User: Which surface of the YecA family protein from Oxalobacteraceae does this 76-residue minibinder cover?

Target: MSHPLNDDEYDQLDELLAAIGPHSMDVAKLEGFLTALVVGPAGVAQETWLPGVWGGAAGNDEAAALVLRHHDYMSVWMQKDPGSFEPIYECGGSWTVQAWCDGFLAGVALAADAWAPLRAQQPALLLPFQAPLNAAKVPQAVIRINEFFHMPQPKAAKAGRNDPCPCGSGKKFKKCCGA

Starting binder: QHIYSTREVLRSYVHALVLETALDRVPDQGSAEAQELRRMIREVVEETFEAIDNSADPARFAAIRAISERIMAKVQ

Folding the sequences together gives this model.
Amino acid sequence: MSHPLNDDEYDQLDELLAAIGPHSMDVAKLEGFLTALVVGPAGVAQETWLPGVWGGAAGNDEAAALVLRHHDYMSVWMQKDPGSFEPIYECGGSWTVQAWCDGFLAGVALAADAWAPLRAQQPALLLPFQAPLNAAKVPQAVIRINEFFHMPQPKAAKAGRNDPCPCGSGKKFKKCCGA
Amino acid sequence: QHIYSTREVLRSYVHALVLETALDRVPDQGSAEAQELRRMIREVVEETFEAIDNSADPARFAAIRAISERIMAKVQ
């Protein structure tokens, strides 16, 4: 069942995660972690990343079910309309930007070698997660990272064709870019 | 009068995206499964329109409304 978590289920997940142990992720850190897995390079298997959520403790089947539903929800969101993405800390409350960004970087670290092309070609995209003094920059960085790993690469640009063809700025190529 | 938060709008909208994705994966588009998914999509998209129309700033969701209208047209 792939429906989104409702408010009670987010609260339930926070409680379940807290009960697992002192090193389990909270919901904010979890979403940041899942976002990195979703927008980052493919190939990190569930059995590799899911234990990281528990922080070394034994998992909980009920928590795992909620985590996997949120992972699927994020995957569809980033595939179908990444431009509408908003991180959960935009809702306020106890879900902090710092926890979210720590989770994102934990996801990067889990597959560090696969992230090397992004660090070599667009290292500035990781800066918002390392010093989240400006939370407004995080959503755009997420969208750009998703484009880097999951969108068709533009061909060597033939600048000067009058049809717009910029990745992310031209409407017509945008149709391809958002495919 | 209930005012829908941005989170409530996005939750309903992304739910419609999830259901549309599930529908696209059904091998037989004439099957009872596909018909039920279409019904659910129509219901969730209507909820999305209601949430947008009753949010603090409906205009900020113009792109989401446009995509939701395309989804509705596809499943009608």

Reply: It covers the target's N-terminal stretch, from Ser2 to Asp7, and a mostly helical patch from Tyr73 to Cys91, which mixes aromatic and charged side chains. The binder's first helix makes most of the contacts, with help from its third. All structures and binding outcomes here are computed predictions, not measurements. Each step changes the binder and is compared with the reference, the best design so far.

User: Does the Y13K, H15L variant lose or gain affinity?

Reply: It is predicted to lose a great deal, with no reliable bound structure. In the reference, binder Tyr13 hydrogen-bonds to target Asp81, and binder His15 rests on target His3 and Pro4. Removing either ring could be responsible.

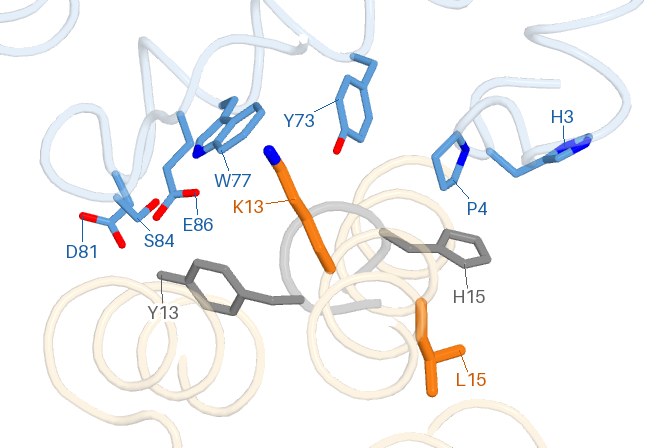
Y13K and H15L overlaid on the reference pose near target His3, Pro4 and Asp81, with old side chains gray, new ones orange and target residues blue. Dashes in these pictures mark polar contacts in a single prediction; some don't hold up in repeat predictions, and the text doesn't count them.

User: Do R7V and V14W make this a weaker binder?

Reply: Yes, far weaker in the prediction, which cannot place it confidently. Binder Arg7 forms a salt bridge with target Asp7 and touches Cys91, while binder Val14 sits against target Tyr73 and Trp77. Valine lacks arginine's charge and reach, and tryptophan may crowd those rings.

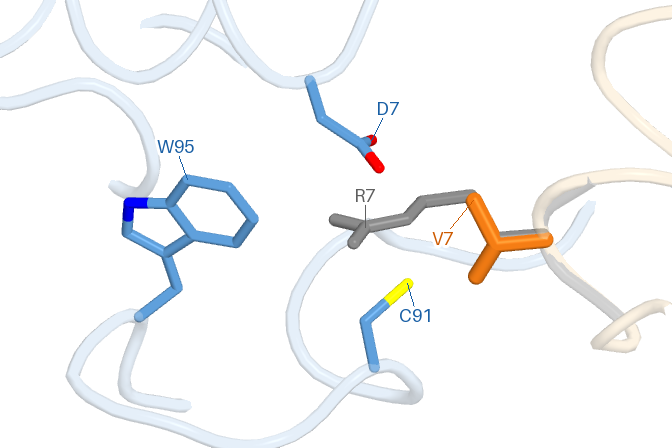
R7V overlaid on the reference pose near target Asp7 and Cys91.

User: Is complex formation favoured or disfavoured by T21D with I67R?

Reply: Strongly disfavoured in the model, with no dependable pose. Binder Thr21 only grazes target Val76 and Lys80, and Ile67, in the third helix, grazes target Asp81. Both changes put charges at the rim, but such light contacts don't explain the loss.

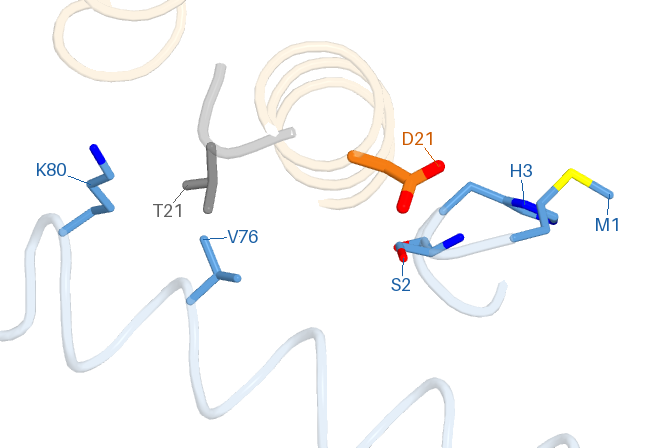
T21D overlaid on the reference pose near target Val76 and Lys80.

User: Should R7M be considered a gain-of-binding variant?

Reply: No, predicted binding is about neutral, so the reference stays. Methionine keeps the contact with target Cys91 but gives up the Asp7 salt bridge. Elsewhere, binder Arg11 leaves target Pro4, and binder Asp24 loses its bridge to target Lys80. A long, flexible side chain apparently suffices here without a charge.

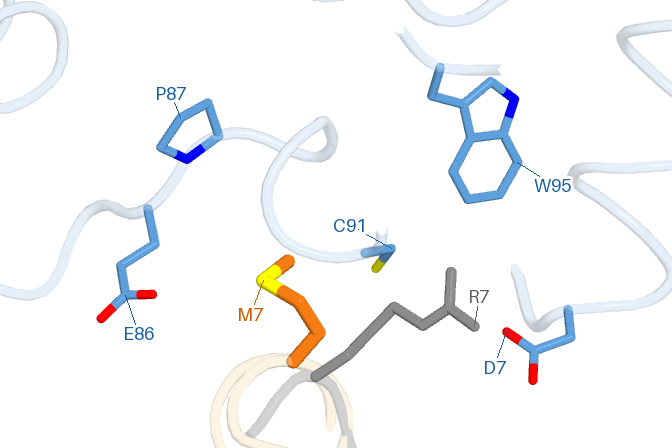
R7M with target Asp7 and Cys91.

User: Does L10V sacrifice binding strength?

Reply: Yes, predicted strength falls. Binder Leu10 reaches target Trp77 and Glu86, whereas the shorter valine reaches only Trp77. Binder Thr6 picks up Glu86, but binder Ile64 leaves target Ser84 and the Asp24 bridge goes. Leucine probably fills this space better.

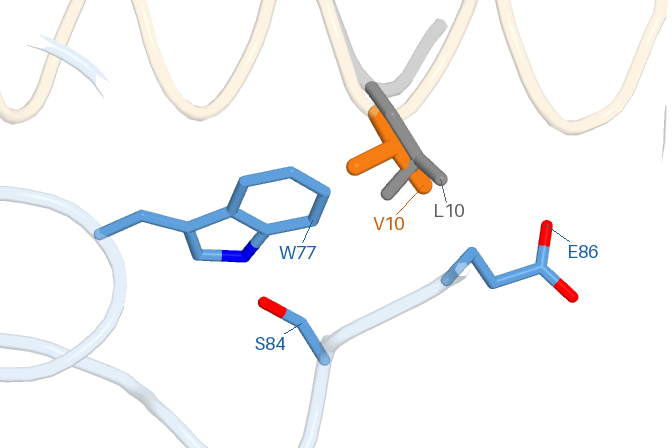
L10V with target Trp77, Ser84 and Glu86.

User: Does R60D lose or gain affinity?

Reply: It loses predicted affinity. Arg60, in the binder's third helix, pairs with target Glu86, while aspartate makes no lasting contact. The likely cost is replacing an attraction with a like charge.

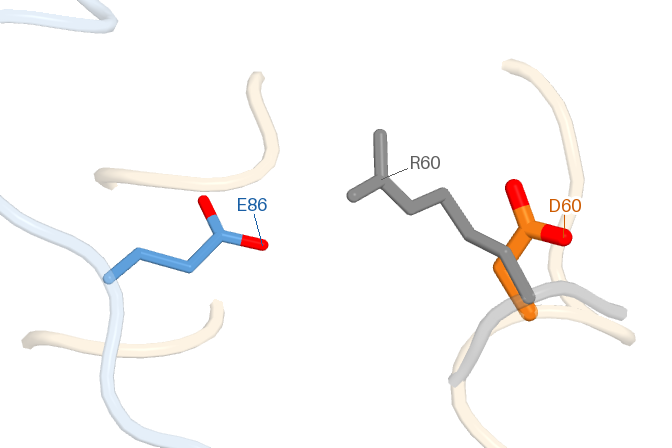
R60D with target Glu86.

User: Do R7S and E20Y weaken the binder?

Reply: Yes, predicted binding is far weaker, and its position is uncertain. Serine is too short to mimic Arg7's contacts with target Asp7 and Cys91, and tyrosine removes the charge of binder Glu20, which brushes target Lys80. Either could matter.

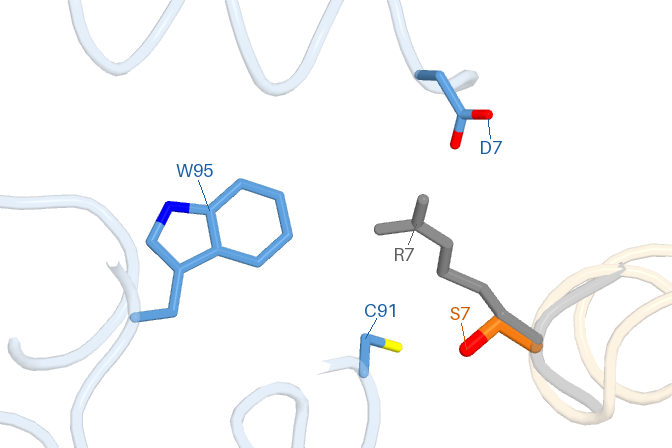
R7S overlaid on the reference pose near target Asp7 and Cys91.

User: Is the complex favoured or disfavoured by R7S with E20D?

Reply: Heavily disfavoured in the model, again without a trustworthy pose. Aspartate preserves the negative charge near target Lys80, so suspicion falls on the shared serine, though it is never tested alone.

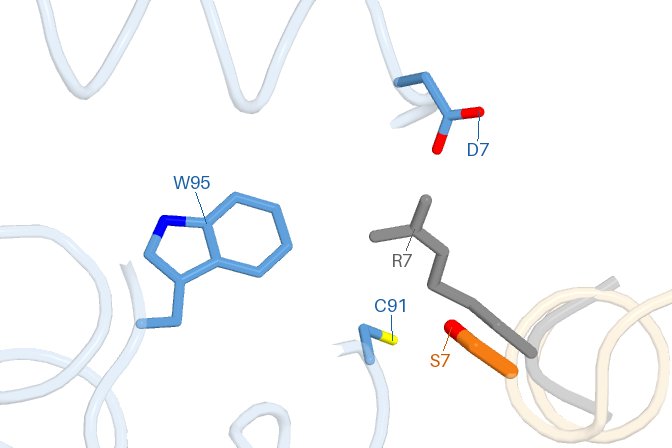
R7S with target Asp7, Cys91 and Trp95.

User: Is T6V with L17Q a gain-of-binding variant?

Reply: No, it is predicted to lose much binding, and no convincing complex emerges. Binder Thr6 hardly meets target Glu86, but binder Leu17 lies against target Lys80. Polar glutamine may suit lysine's hydrocarbon stem poorly, although the valine could contribute too.

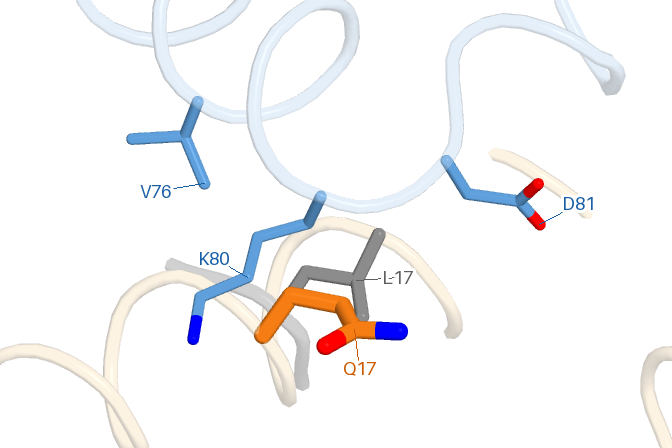
L17Q with target Val76, Lys80 and Asp81.

User: Does R7L sacrifice binding strength?

Reply: Yes, modelled strength drops. Like methionine, leucine keeps target Cys91 and loses the Asp7 bridge, so the contacts don't explain their different outcomes. Its shorter, branched shape may fit less well.

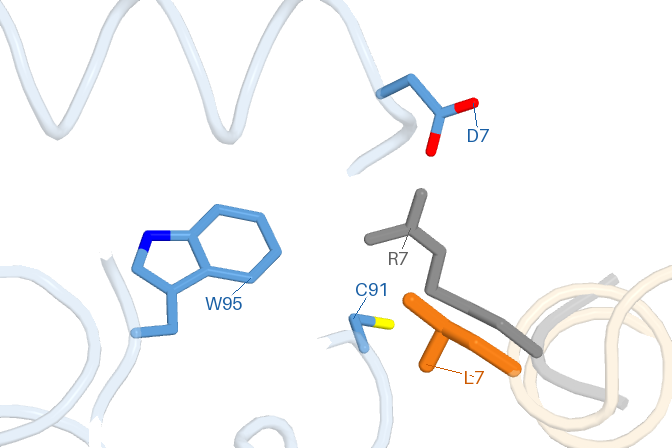
R7L with target Asp7 and Cys91.

User: Does L17P lose or gain affinity?

Reply: It loses heavily in the prediction, with no settled pose. Proline removes the leucine that leans on target Lys80 and, lacking a backbone amide hydrogen, probably distorts the binder's main contact helix.

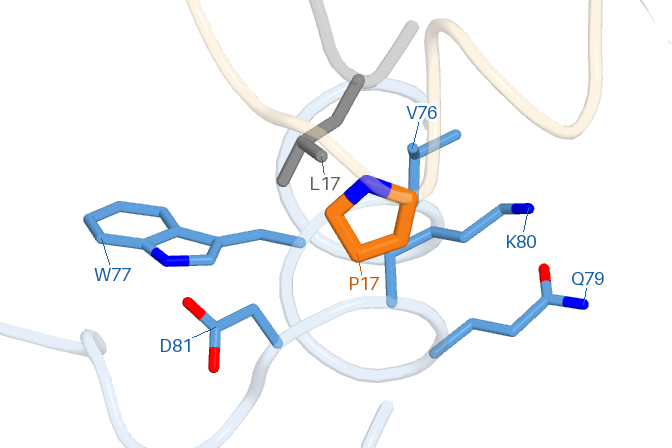
L17P overlaid on the reference pose near target Trp77 and Lys80.

User: Do A22Q and I64M make it a weaker binder?

Reply: Not weaker; predicted to be stronger, in fact, and this becomes the reference. Binder Ala22 has no steady contact, whereas glutamine just reaches target Ser2. Met64 rests on target Ser84 as isoleucine does, and binder Arg7 gains target Ile88. The longer side chains may improve the fit, but neither can be credited alone.

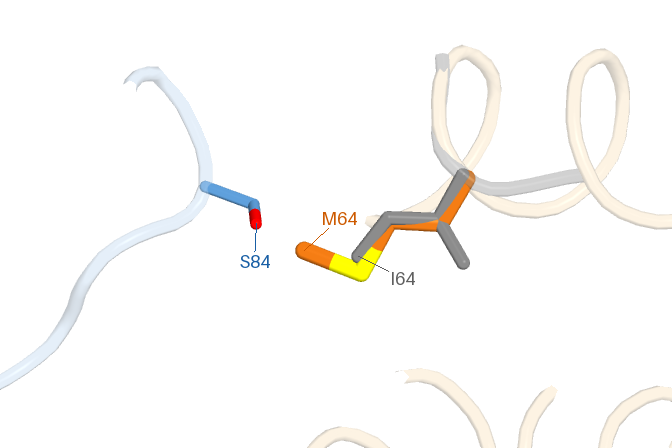
I64M with target Ser84.

User: Is complex formation favoured or disfavoured by Y13H with V14I?

Reply: Favoured in the model, and both changes carry forward. Binder His13 retains tyrosine's hydrogen bond to target Asp81, with less packing. Ile14 keeps target Tyr73 and Trp77 and adds Pro4, plausibly because its extra carbon fills a gap.

Binder Leu17 also gains target Trp77, Val18 gains Tyr73, and Glu20 forms a salt bridge with Lys80, while binder Leu10 and Met64 let go of target Glu86 and Ser84, respectively. The credit belongs to the pair.

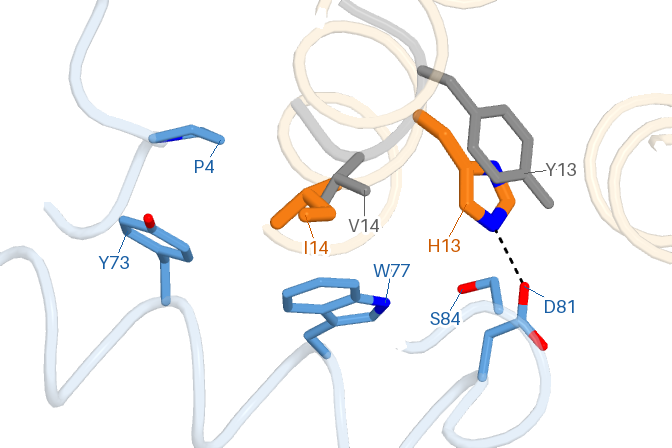
V14I and Y13H with target Pro4, Tyr73, Trp77 and Asp81.

User: Should T21D alone count as a gain-of-binding variant?

Reply: Yes, it gains predicted binding and becomes the reference. Where threonine skims target Val76 and Lys80, aspartate settles against both. Its charge probably suits the lysine, although no salt bridge appears. This casts suspicion on I67R in the earlier pairing, but the surrounding binder has changed too.

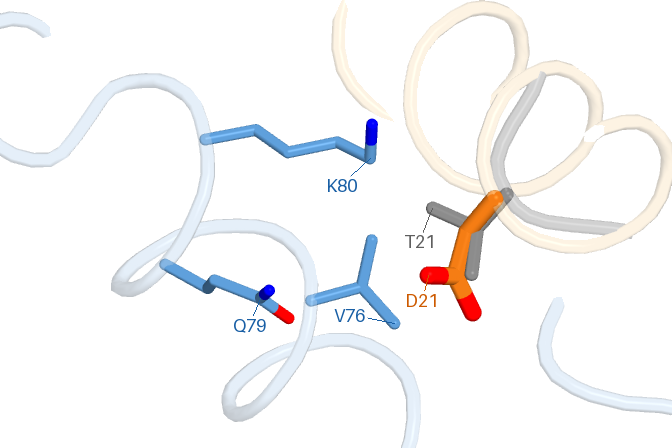
T21D with target Val76, Gln79 and Lys80.

User: Do L10W and R11K sacrifice binding strength?

Reply: Yes, predicted strength falls sharply. Binder Leu10 now touches target Trp77 and Ser84; tryptophan keeps Trp77 and spreads across Glu86, Pro87, Ile88, Glu90 and Cys91. Lysine keeps binder Arg11's contacts with target Pro4 and Asn6, but loses its Asp7 salt bridge and its hydrogen bond to the Leu5 backbone.

Binder His15, Val18 and Asp21 also shed contacts. The lost polar bonds or the bulky ring could be responsible; touching more residues need not help.

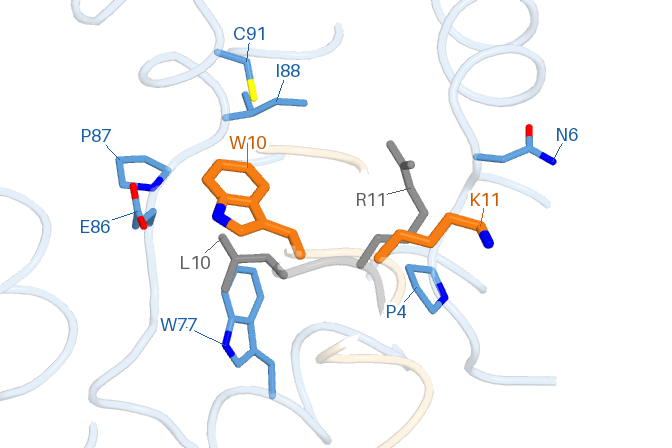
L10W and R11K with target Pro4, Asn6, Trp77 and Ile88.

User: Does R7Y with L10V lose or gain affinity?

Reply: It loses a lot of predicted affinity. Tyrosine keeps Arg7's contact with target Cys91 but not Ile88, and valine keeps target Trp77 but not Ser84. Although binder Asp21 gains a bridge to target Lys80, binder Ile14, Leu17 and Val18 all lose packing, suggesting a looser core. The result fits L10V's earlier cost.

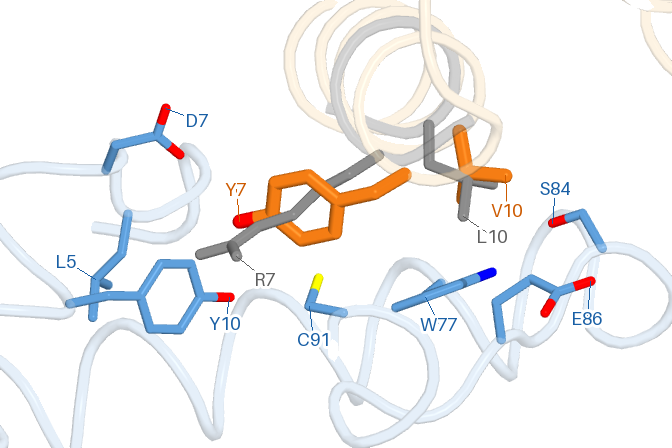
R7Y and L10V with target Trp77, Ser84 and Cys91.

User: Do R7Y and Q22I weaken the binder?

Reply: Yes, it is predicted to be much weaker. Tyrosine here keeps target Ile88 and Cys91 and adds hydrogen bonds to the backbone of Glu86, Pro87 and Ile88. However, Ile22 loses glutamine's faint contact with target Ser2, and binder Ile14 leaves target Tyr73. The contacts don't readily explain so large a drop, though both Tyr7 variants fare badly.

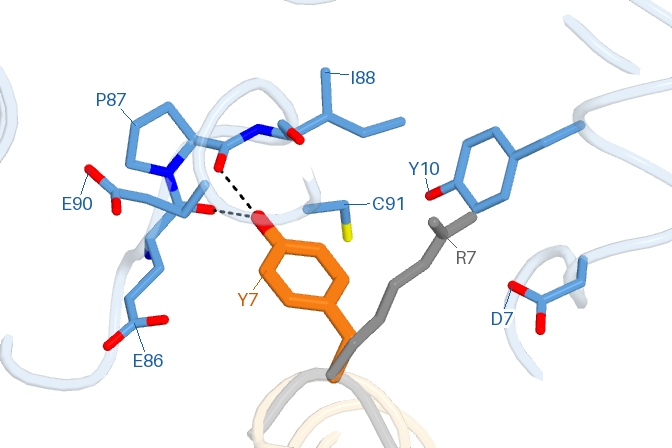
R7Y with target Glu86, Pro87, Ile88 and Cys91.

User: Is complex formation favoured or disfavoured by R7E with I14Y?

Reply: Strongly disfavoured in the model, with no credible placement. Glutamate replaces the arginine lying on target Ile88 and Cys91 and brings a like charge near target Asp7. Tyrosine may overfill Ile14's niche among target Pro4, Tyr73 and Trp77. Their effects cannot be separated.

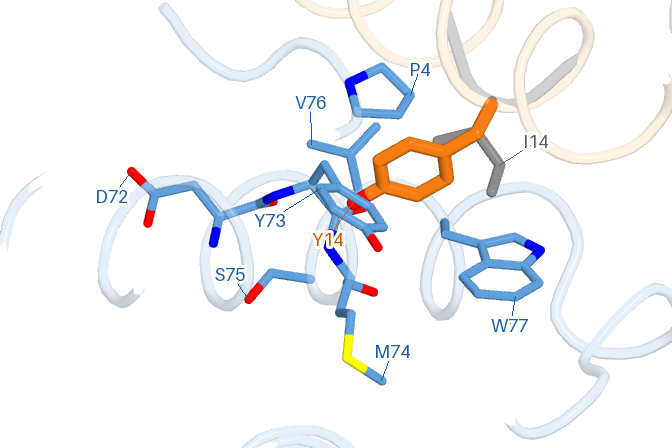
I14Y overlaid on the reference pose near target Pro4, Tyr73 and Trp77.

User: Which design is best overall, and what does this target want?

Reply: The best carries Y13H, V14I, T21D, A22Q and I64M. It is predicted to bind far better than the start, with a confidently modelled interface.

Final binder: QHIYSTREVLRSHIHALVLEDQLDRVPDQGSAEAQELRRMIREVVEETFEAIDNSADPARFAAMRAISERIMAKVQ

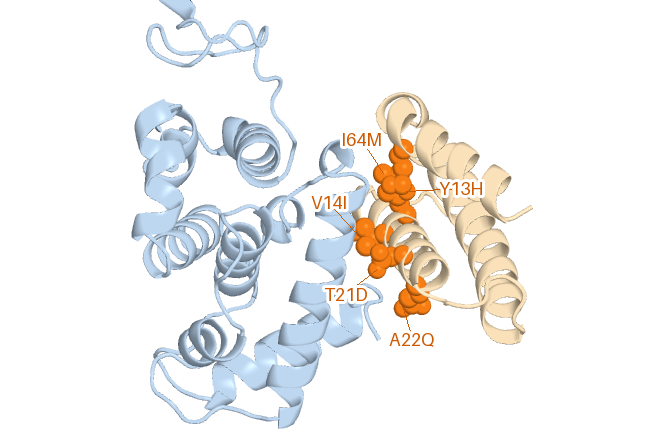
The final complex, with the target pale blue, the binder pale orange and side chains that differ from the start as orange spheres.

The predictions favor a core of medium-sized aliphatic side chains, binder Leu10, Ile14, Leu17 and Val18, over the target's Pro4, Tyr73, Val76 and Trp77. Binder position 7 suits a long, flexible side chain by target Cys91: arginine, or methionine in the starting design.

Around that core, they favor complementary polar groups. Binder Arg11 meets target Asp7 and the Leu5 backbone, His13 bonds to Asp81, His15 rests on His3 and Pro4, and Arg60 pairs with Glu86. The binder's acidic Glu20, Asp21 and Asp24 gather around target Lys80.

They argue against leucine at binder position 7, valine at 10, proline at 17 and aspartate at 60. Small, acidic or aromatic residues at 7, large rings at 10 or 14, and lysine at 11 also look unpromising, though that evidence comes only from paired changes.